# Side-chain chemistry of a nanobody against Cse2/CasB

The site on the type I-E CRISPR-associated protein Cse2/CasB from Pseudomonadota posed a mixed chemical problem. Its helices placed nonpolar surface beside charged side chains, while its N-terminal stretch, mostly loop, combined basic, acidic and hydrophobic residues. A binder had to cover the nonpolar parts without stranding charges away from water.

Target sequence: MAHSRSTLHRRCVMPDAEEDLRYPADLAPSLAAALHSEGFPNGDRAALKRMGISGRTPLAYWRFLLRRVPERWQGDRYRLGWRTLICALALQHQSPQDGHRPLGRALAELGFSEARLEGLLAAEARVLATLMLRAARRIAAQRVRCDWRDFAQLLFAFNDDSRERINERIARDFYHISTIKPTAA

Starting nanobody: DVQLVESGGGLVQAGGSLRLSCAASGFILRYFSNYWGRQAPGKGREWVSGIKFLGGTTAYASSVKGRFTISRDNAKNTLYLQMNNLKPEDTALYYCAREDYAYRDPLSFYWGQGTQVTVSS

The two are predicted to dock like this:
């Protein structure tokens, strides 16, 4: 066991400084790592998997969110996005983050139809969250790794310009994998 | 498995410098907050320095501020402590640590085995 003497009872005084992050989506890789880290309570992870996007929020969610998400992003406008993202990440198997595998490429590999993709990219609010959680369940079932920053950017694209930019990137990545390469002759 | 291995300790004269290294495996270092602590003979372990996950905000105990610098090399997955202007009271076993997600005890940490620093007058 690599950490047979790594946990000691002595306390350390920790600094209170907040992390200076630009966008909520920047947190996605670290949230994935924390949710699947050795020592993350199994009961908490199970509760996060089951919570979905509706119904009463489990205490496990607040314990995780308040520890990992800066206060400036804990307000009402972000709540659906965080709940969706955290549930989606909890559903994954170990090491779900791959920054070299865009979400659009992962969706193409999963066999998303163009109609399914179009529906996802057109969806808003609770409909978007529902469709994204369904996609996350398929990602988990097929054990596909991907860049969860793209997933998070969809959830937190609150204005039309941001939404169009992430939609375009996802579509571009989707068709790049599906495109038949030109032959030299 | 999570593993932290310290190195770079040794015997140094007062006023000298050392750089400690902590090689991390089994996790991506920048996704967790990391720390250095030390334990002098016959005393409890004290916090020395910390670096927050991702953006790398740093903090220092008042006794080492201005003399010690914590840093992280993400490509090598390694944490460092640059110790300058060393004093005999800095003599201790130095440990590197990562935050532990035992949510009922947020001050619980994964600790390495330590590396000895001895500062002679």
């Amino acid at each position: 066991m690599a950490h047979s003497r790594s946990t000691l009872h002595r306390r350390c005084v920790m600094p209170d400084a907040e992390e200076d992050l630009r966008y909520p989506a920047d947190l996605a890789p670290s949230l994935a790592a924390a949710l699947h880290s050795e020592g993350f309570p199994n009961g908490d992870r199970a509760a996060l998997k089951r919570m979905g996007i509706s119904g009463r929020t489990p205490l496990a969610y607040w314990r995780f969110l308040l520890r990992r998400v800066p206060e400036r992003w804990q307000g009402d406008r972000y709540r659906l996005g965080w709940r969706t993202l955290i549930c989606a990440l909890a559903l994954q198997h170990q090491s779900p983050q791959d920054g070299h595998r865009p979400l659009g490429r992962a969706l193409a590999e999963l066999g998303f139809s163009e109609a399914r993709l179009e529906g996802l990219l057109a969806a808003e609010a609770r409909v978007l969250a529902t469709l994204m959680l369904r996609a996350a369940r398929r990602i988990a079932a097929q054990r596909v790794r991907c860049d969860w920053r793209d997933f998070a950017q969809l959830l937190f694209a609150f204005n039309d310009d941001s939404r169009e930019r992430i939609n375009e990137r996802i579509a571009r990545d989707f068709y790049h994998i599906s495109t038949i390469k030109p032959t030299a002759a | 498995d999570v593993q932290l291995v310290e190195s770079g300790g040794g015997l140094v004269q007062a006023g000298g410098s050392l750089r400690l290294s902590c090689a991390a495996s089994g996790f991506i270092l920048r996704y967790f907050s990391n720390y250095w602590g030390r334990q002098a003979p016959g005393k409890g372990r004290e916090w020395v320095s910390g670096i927050k996950f991702l953006g790398g905000t740093t903090a220092y105990a008042s006794s080492v501020k201005g003399r010690f610098t914590i840093s992280r090399d993400n490509a090598k997955n390694t944490l460092y402590l640059q110790m300058n202007n060393l004093k005999p009271e800095d003599t201790a076993l130095y440990y590197c640590a990562r935050e532990d997600y035992a949510y009922r005890d947020p001050l619980s940490f994964y600790w390495g085995q330590g590396t000895q620093v001895t500062v002679s007058s």

All structures and outcomes here were computed, and binding was never measured. Numbering is sequential along each chain and follows no antibody scheme. Every substitution was made in the binder, and each trial was built on and compared with the working design, the best variant up to that point.

## 1. L to V at position 107

In CDR3, L107 rested against target R11. Shortening it to V was predicted to be tolerated, with no clear gain, so L stayed. V107 only grazed target L8 and H9, and binder Y101 and Y110 lost hydrogen bonds to the target. The exact shape of this side chain probably mattered little.

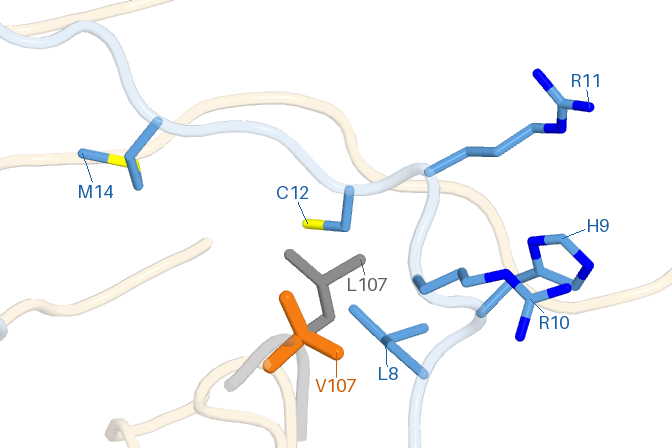
L to V at position 107, with the old side chain gray, the new one orange and target residues including L8, H9 and R11 blue. Each close-up shows one of several predicted models, with close polar atoms joined by dashes; the text follows the consensus of the predictions, so the two can differ.

## 2. Y to K at position 31 and Y to P at position 110

Y31 in CDR1 covered target P29, S30 and A33 and made a backbone hydrogen bond to target R68. Y110 in CDR3 touched target H3 and hydrogen-bonded to the backbone of target E38. With both replaced, predicted affinity decreased, and the pair was dropped. The variant could not be placed reliably on the target. Losing either ring, or constraining the backbone with proline, could have been responsible.

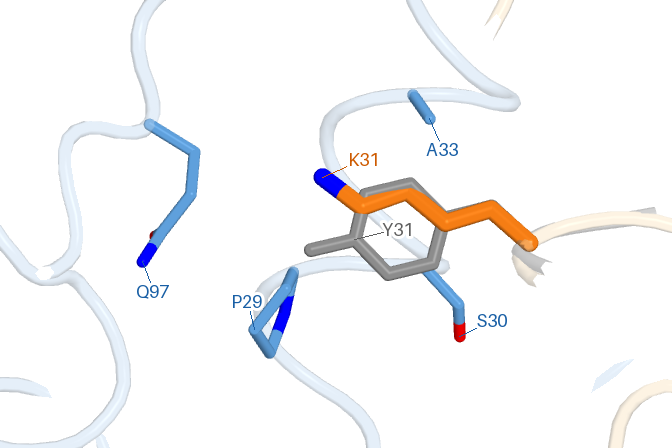
Y to K at position 31, laid onto the working design's pose near target P29, S30 and A33.

## 3. L to D at position 107

An acid replaced binder L107, the neighbor of target R11. The predicted effect was neutral, and the working design was unchanged. D107 brushed target S6 and T7 and formed no salt bridge with R11, while binder D100 gained a backbone hydrogen bond to target R67. Since V and D were both accepted, position 107 appeared permissive.

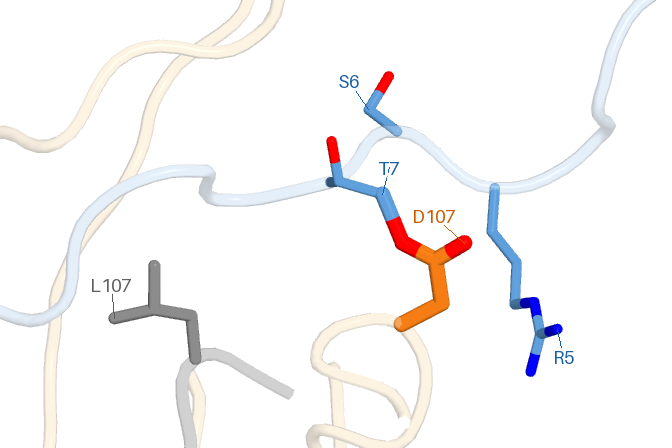
L to D at position 107 near target R5, S6 and T7, with the old binder laid onto the new pose.

## 4. E to Y at position 99

E99 in CDR3 formed salt bridges with target R67 and R68. Exchanging it for Y was predicted to be damaging, and E was retained. No dependable binding geometry emerged. A neutral ring cannot balance adjacent arginines as a carboxylate does, which was the likely cost.

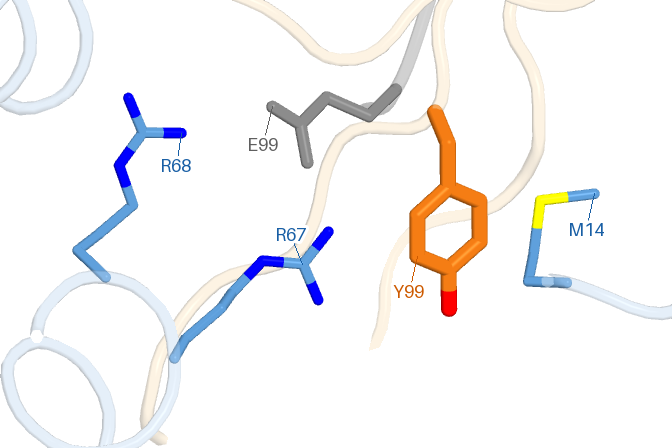
E to Y at position 99, laid onto the working design's pose beside target M14, R67 and R68.

## 5. E to Y at position 99 and F to L at position 109

This trial changed both binder E99, the partner of target R67 and R68, and binder F109, which lay against target C12. The predicted effect was negative, and the variant was set aside. Its placement was uncertain. Loss of the salt bridges could have sufficed, as in trial 4, so the result said little about position 109.

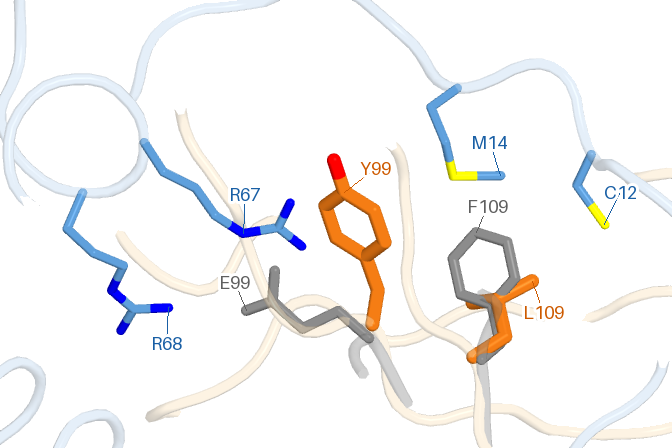
F to L at position 109 and E to Y at position 99, laid onto the working design's pose near target C12, M14, R67 and R68.

## 6. G to Y at position 56 and Y to H at position 103

Neither G56 in CDR2 nor Y103 in CDR3 touched the target consistently. Predicted affinity decreased when they were replaced together, so neither substitution was kept. The modelled complex was too uncertain for contacts to explain why. An altered loop shape was possible, but could not be assigned to either position.

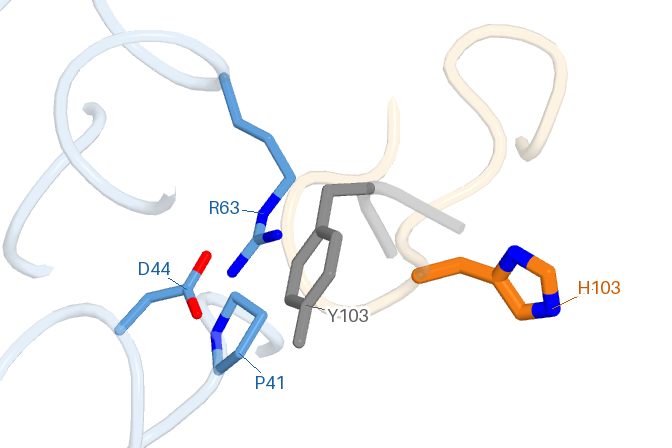
Y to H at position 103, laid onto the working design's pose near target P41, D44 and R63.

## 7. F to L at position 109

F109, the CDR3 residue against target C12, was now replaced alone. Predicted affinity increased, and L109 entered the working design. The leucine had no persistent target contact, and framework R45 and W111 lost contact with target L8 and S6, respectively. These losses did not explain the gain; perhaps the smaller side chain let CDR3 settle more easily.

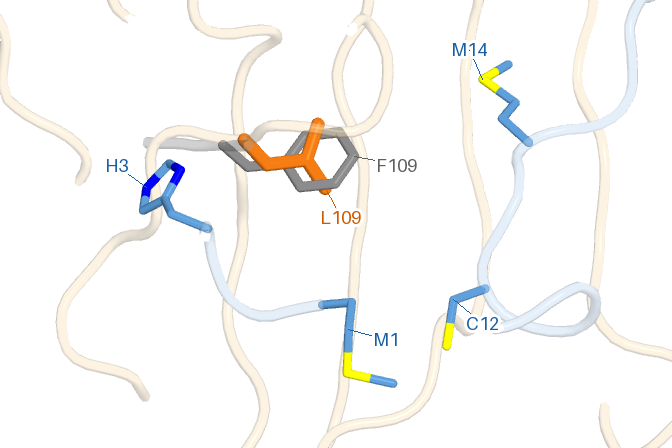
F to L at position 109, with target H3, C12 and M14.

## 8. F to D at position 53

The ring of F53 in CDR2 leaned on target R68. Substituting D was predicted to be severely damaging, and F remained. The variant had no trustworthy placement. Although an acid might seem a natural partner for arginine, this spot probably needed the broad face of a ring, which can lie along the arginine side chain.

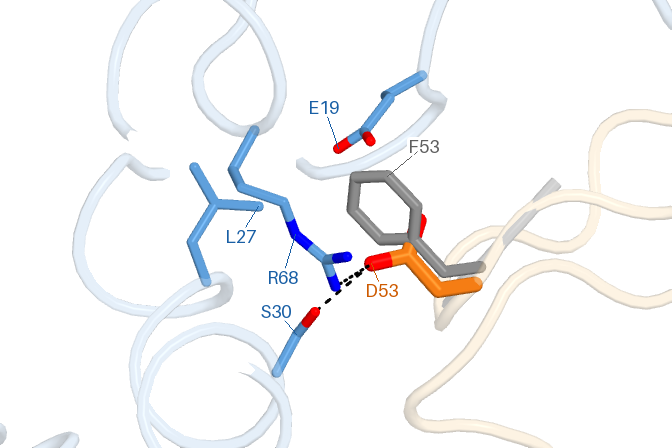
F to D at position 53, with target E19, L27, S30 and R68.

## 9. R to W at position 104

In the working design, R104 of CDR3 touched target R63, bringing like charges together. The predicted effect of W was positive, and it was carried forward. W104 lay against target F40, P41, D44, R63, F64 and R67 and hydrogen-bonded to D44. The indole probably helped both by removing repulsion and by covering a partly nonpolar patch, with its NH available to the target's acid.

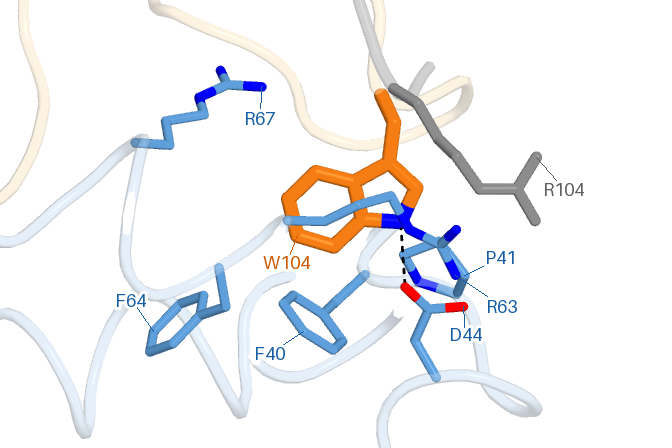
R to W at position 104, among target F40, P41, D44, R63, F64 and R67.

## 10. D to S at position 100

D100 in CDR3 made a salt bridge with target R5 and a backbone hydrogen bond to target R67. With S there, predicted affinity decreased, and the working design kept D. The backbone bond survived, but the salt bridge disappeared, as did main-chain hydrogen bonds from binder L109 and W111 to target S6 and S4. In this background, the acid may have helped hold the target's N-terminal stretch.

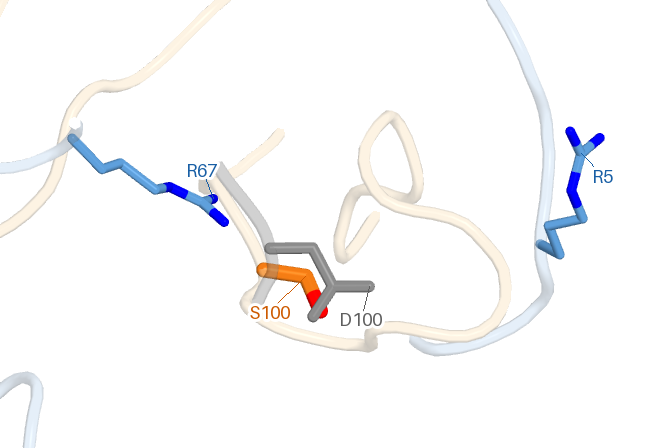
D to S at position 100, with target R5 and R67.

## 11. D to S at position 100 and Y to G at position 103

Binder D100, paired with target R5, was replaced together with binder Y103, which had no regular target partner. The combination was predicted to be advantageous and became the working design. S100 kept the backbone bond to target R67, binder Y110 gained a hydrogen bond to the backbone of target E38, and the main-chain losses of trial 10 did not recur.

Only G103 distinguished these two trials, so it made the difference when S100 was present, possibly by freeing the loop to bend. Whether it would have helped alongside D100 was not tested.

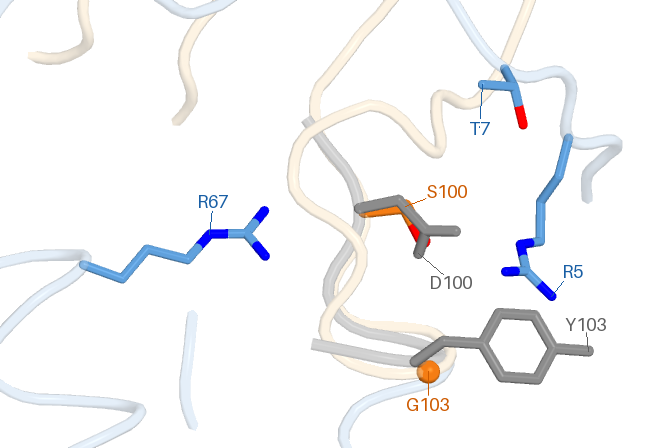
D to S at position 100 and Y to G at position 103, with target R5, T7 and R67.

## 12. P to W at position 106

P106 in CDR3 made no lasting contact with the target. Introducing W had a negative predicted effect, and proline was kept. W106 reached target H9, but the binder shifted, and its W104 lost contact with target F40 and P41 along with the hydrogen bond to D44. Added bulk or lost rigidity apparently bought a new contact at the expense of more useful ones.

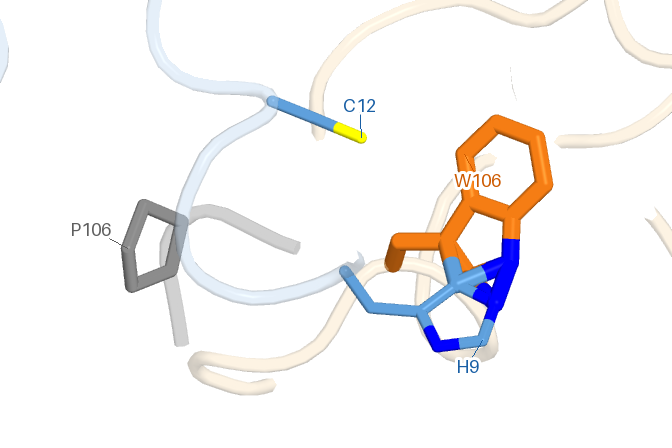
P to W at position 106 near target H9 and C12, with the old binder laid onto the new pose.

## 13. T to S at position 57

T57 in CDR2 touched target A17 and hydrogen-bonded to its backbone. Predicted affinity was about the same with S, and T stayed. S57 sat against target P15 instead, suggesting that the A17 contacts were either minor or replaceable.

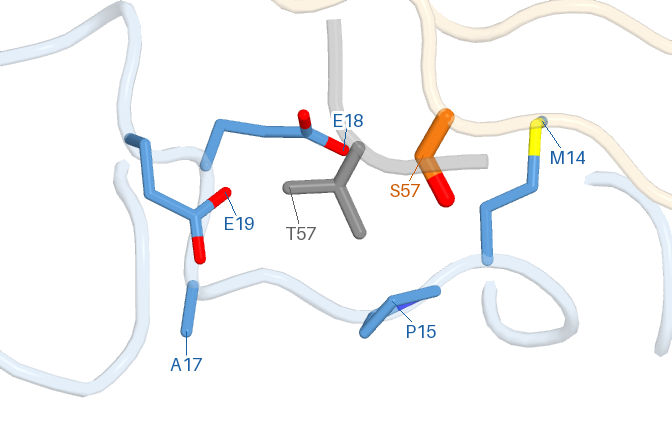
T to S at position 57, with target M14, P15 and A17.

## 14. Y to M at position 31

Binder Y31 lay across target P29, S30 and A33, with its backbone bonded to target R68. Predicted affinity decreased sharply with M, which was rejected. M31 retained all those partners, so the contacts alone did not account for the drop. A flat, rigid ring may have covered this helix surface better than a flexible chain.

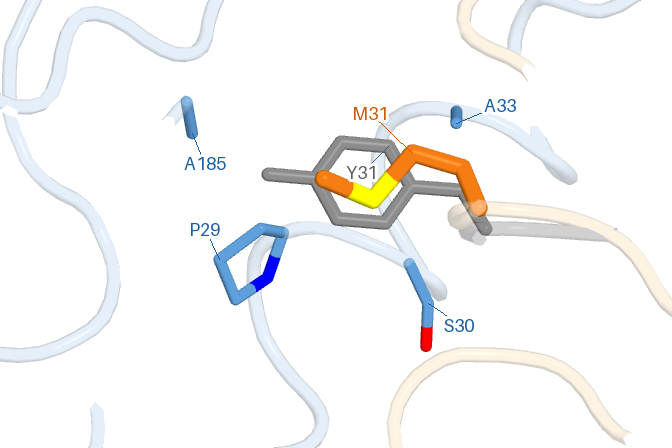
Y to M at position 31, with target P29, S30 and A33.

## 15. Y to T at position 31 and F to Y at position 53

Two binder aromatics changed together: Y31, over target P29, S30 and A33, and F53, against target R68. The predicted effect was strongly negative, and neither substitution was adopted. No reliable arrangement of the complex was found. Trial 14 made loss of the Y31 ring a plausible cause, but the added hydroxyl at position 53 could also have contributed.

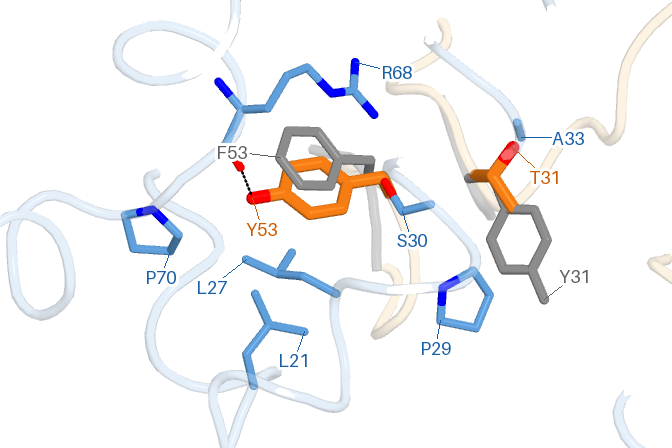
Y to T at position 31 and F to Y at position 53, with target residues including P29, S30, A33 and R68.

## 16. T to L at position 58

T58 in CDR2 made only glancing contact with target M14. L was predicted to be tolerated without benefit, and the working design stood. L58 found no stable partner on the target, so its extra hydrophobic surface probably went unused.

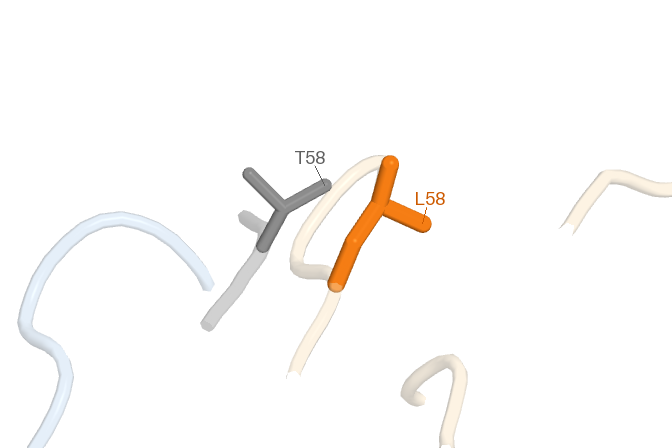
T to L at position 58, with no target residue near enough to be drawn.

## 17. F to N at position 53

A neutral amide replaced the binder's F53 ring beside target R68. Predicted affinity decreased greatly, and F was retained. N53 hydrogen-bonded to target S30 but no longer lay against R68. Together with trial 8, this suggested that losing the ring was costly whether or not its small polar replacement carried a charge.

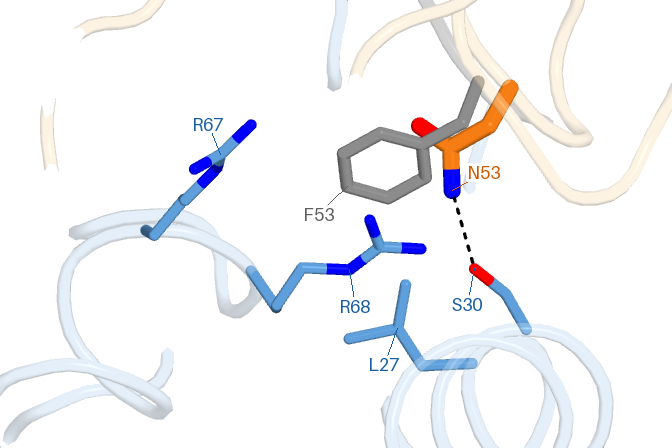
F to N at position 53, with target L27, S30, R67 and R68.

## The resulting design and what the target favors

The best design overall came from trial 11. It carried F to L at position 109, R to W at position 104, D to S at position 100 and Y to G at position 103. Its predicted affinity was far above that of the start, although its interface was modelled with only moderate confidence.

Final nanobody: DVQLVESGGGLVQAGGSLRLSCAASGFILRYFSNYWGRQAPGKGREWVSGIKFLGGTTAYASSVKGRFTISRDNAKNTLYLQMNNLKPEDTALYYCARESYAGWDPLSLYWGQGTQVTVSS

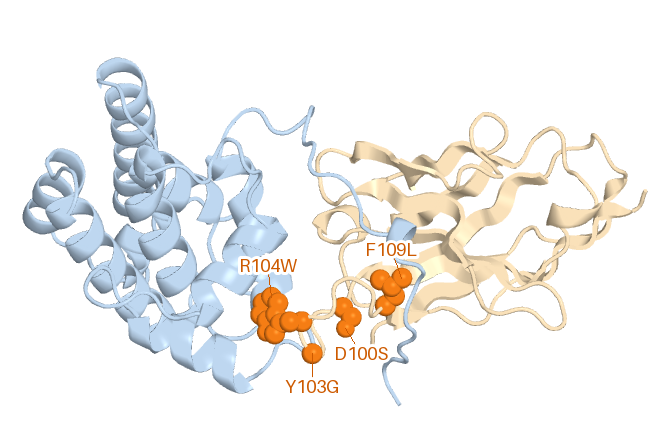
The whole final complex, with the target pale blue, the binder pale orange and side chains that differ from the start as orange spheres.

The predictions favored a binder that met target R67 and R68 with both charge and flat surface: an acid at position 99, with aromatic rings at 53 and 104. Binder W104 also covered target F40, P41 and F64 and hydrogen-bonded to D44. Tyrosine was preferred at position 31, over target P29, S30 and A33. Binder F32, L54 and Y101 lined the same region, but were never varied.

Elsewhere in CDR3, the predictions favored L over F at 109, P over W at 106, and S at 100 only when accompanied by G at 103. Binder positions 57, 58 and 107 accepted the substitutions tried without gain. The changes to avoid, by these predictions, were removing the ring at 31 or 53, giving up the acid at 99, placing a positive charge beside target R63, and adding loop bulk that pulled binder W104 away from its patch.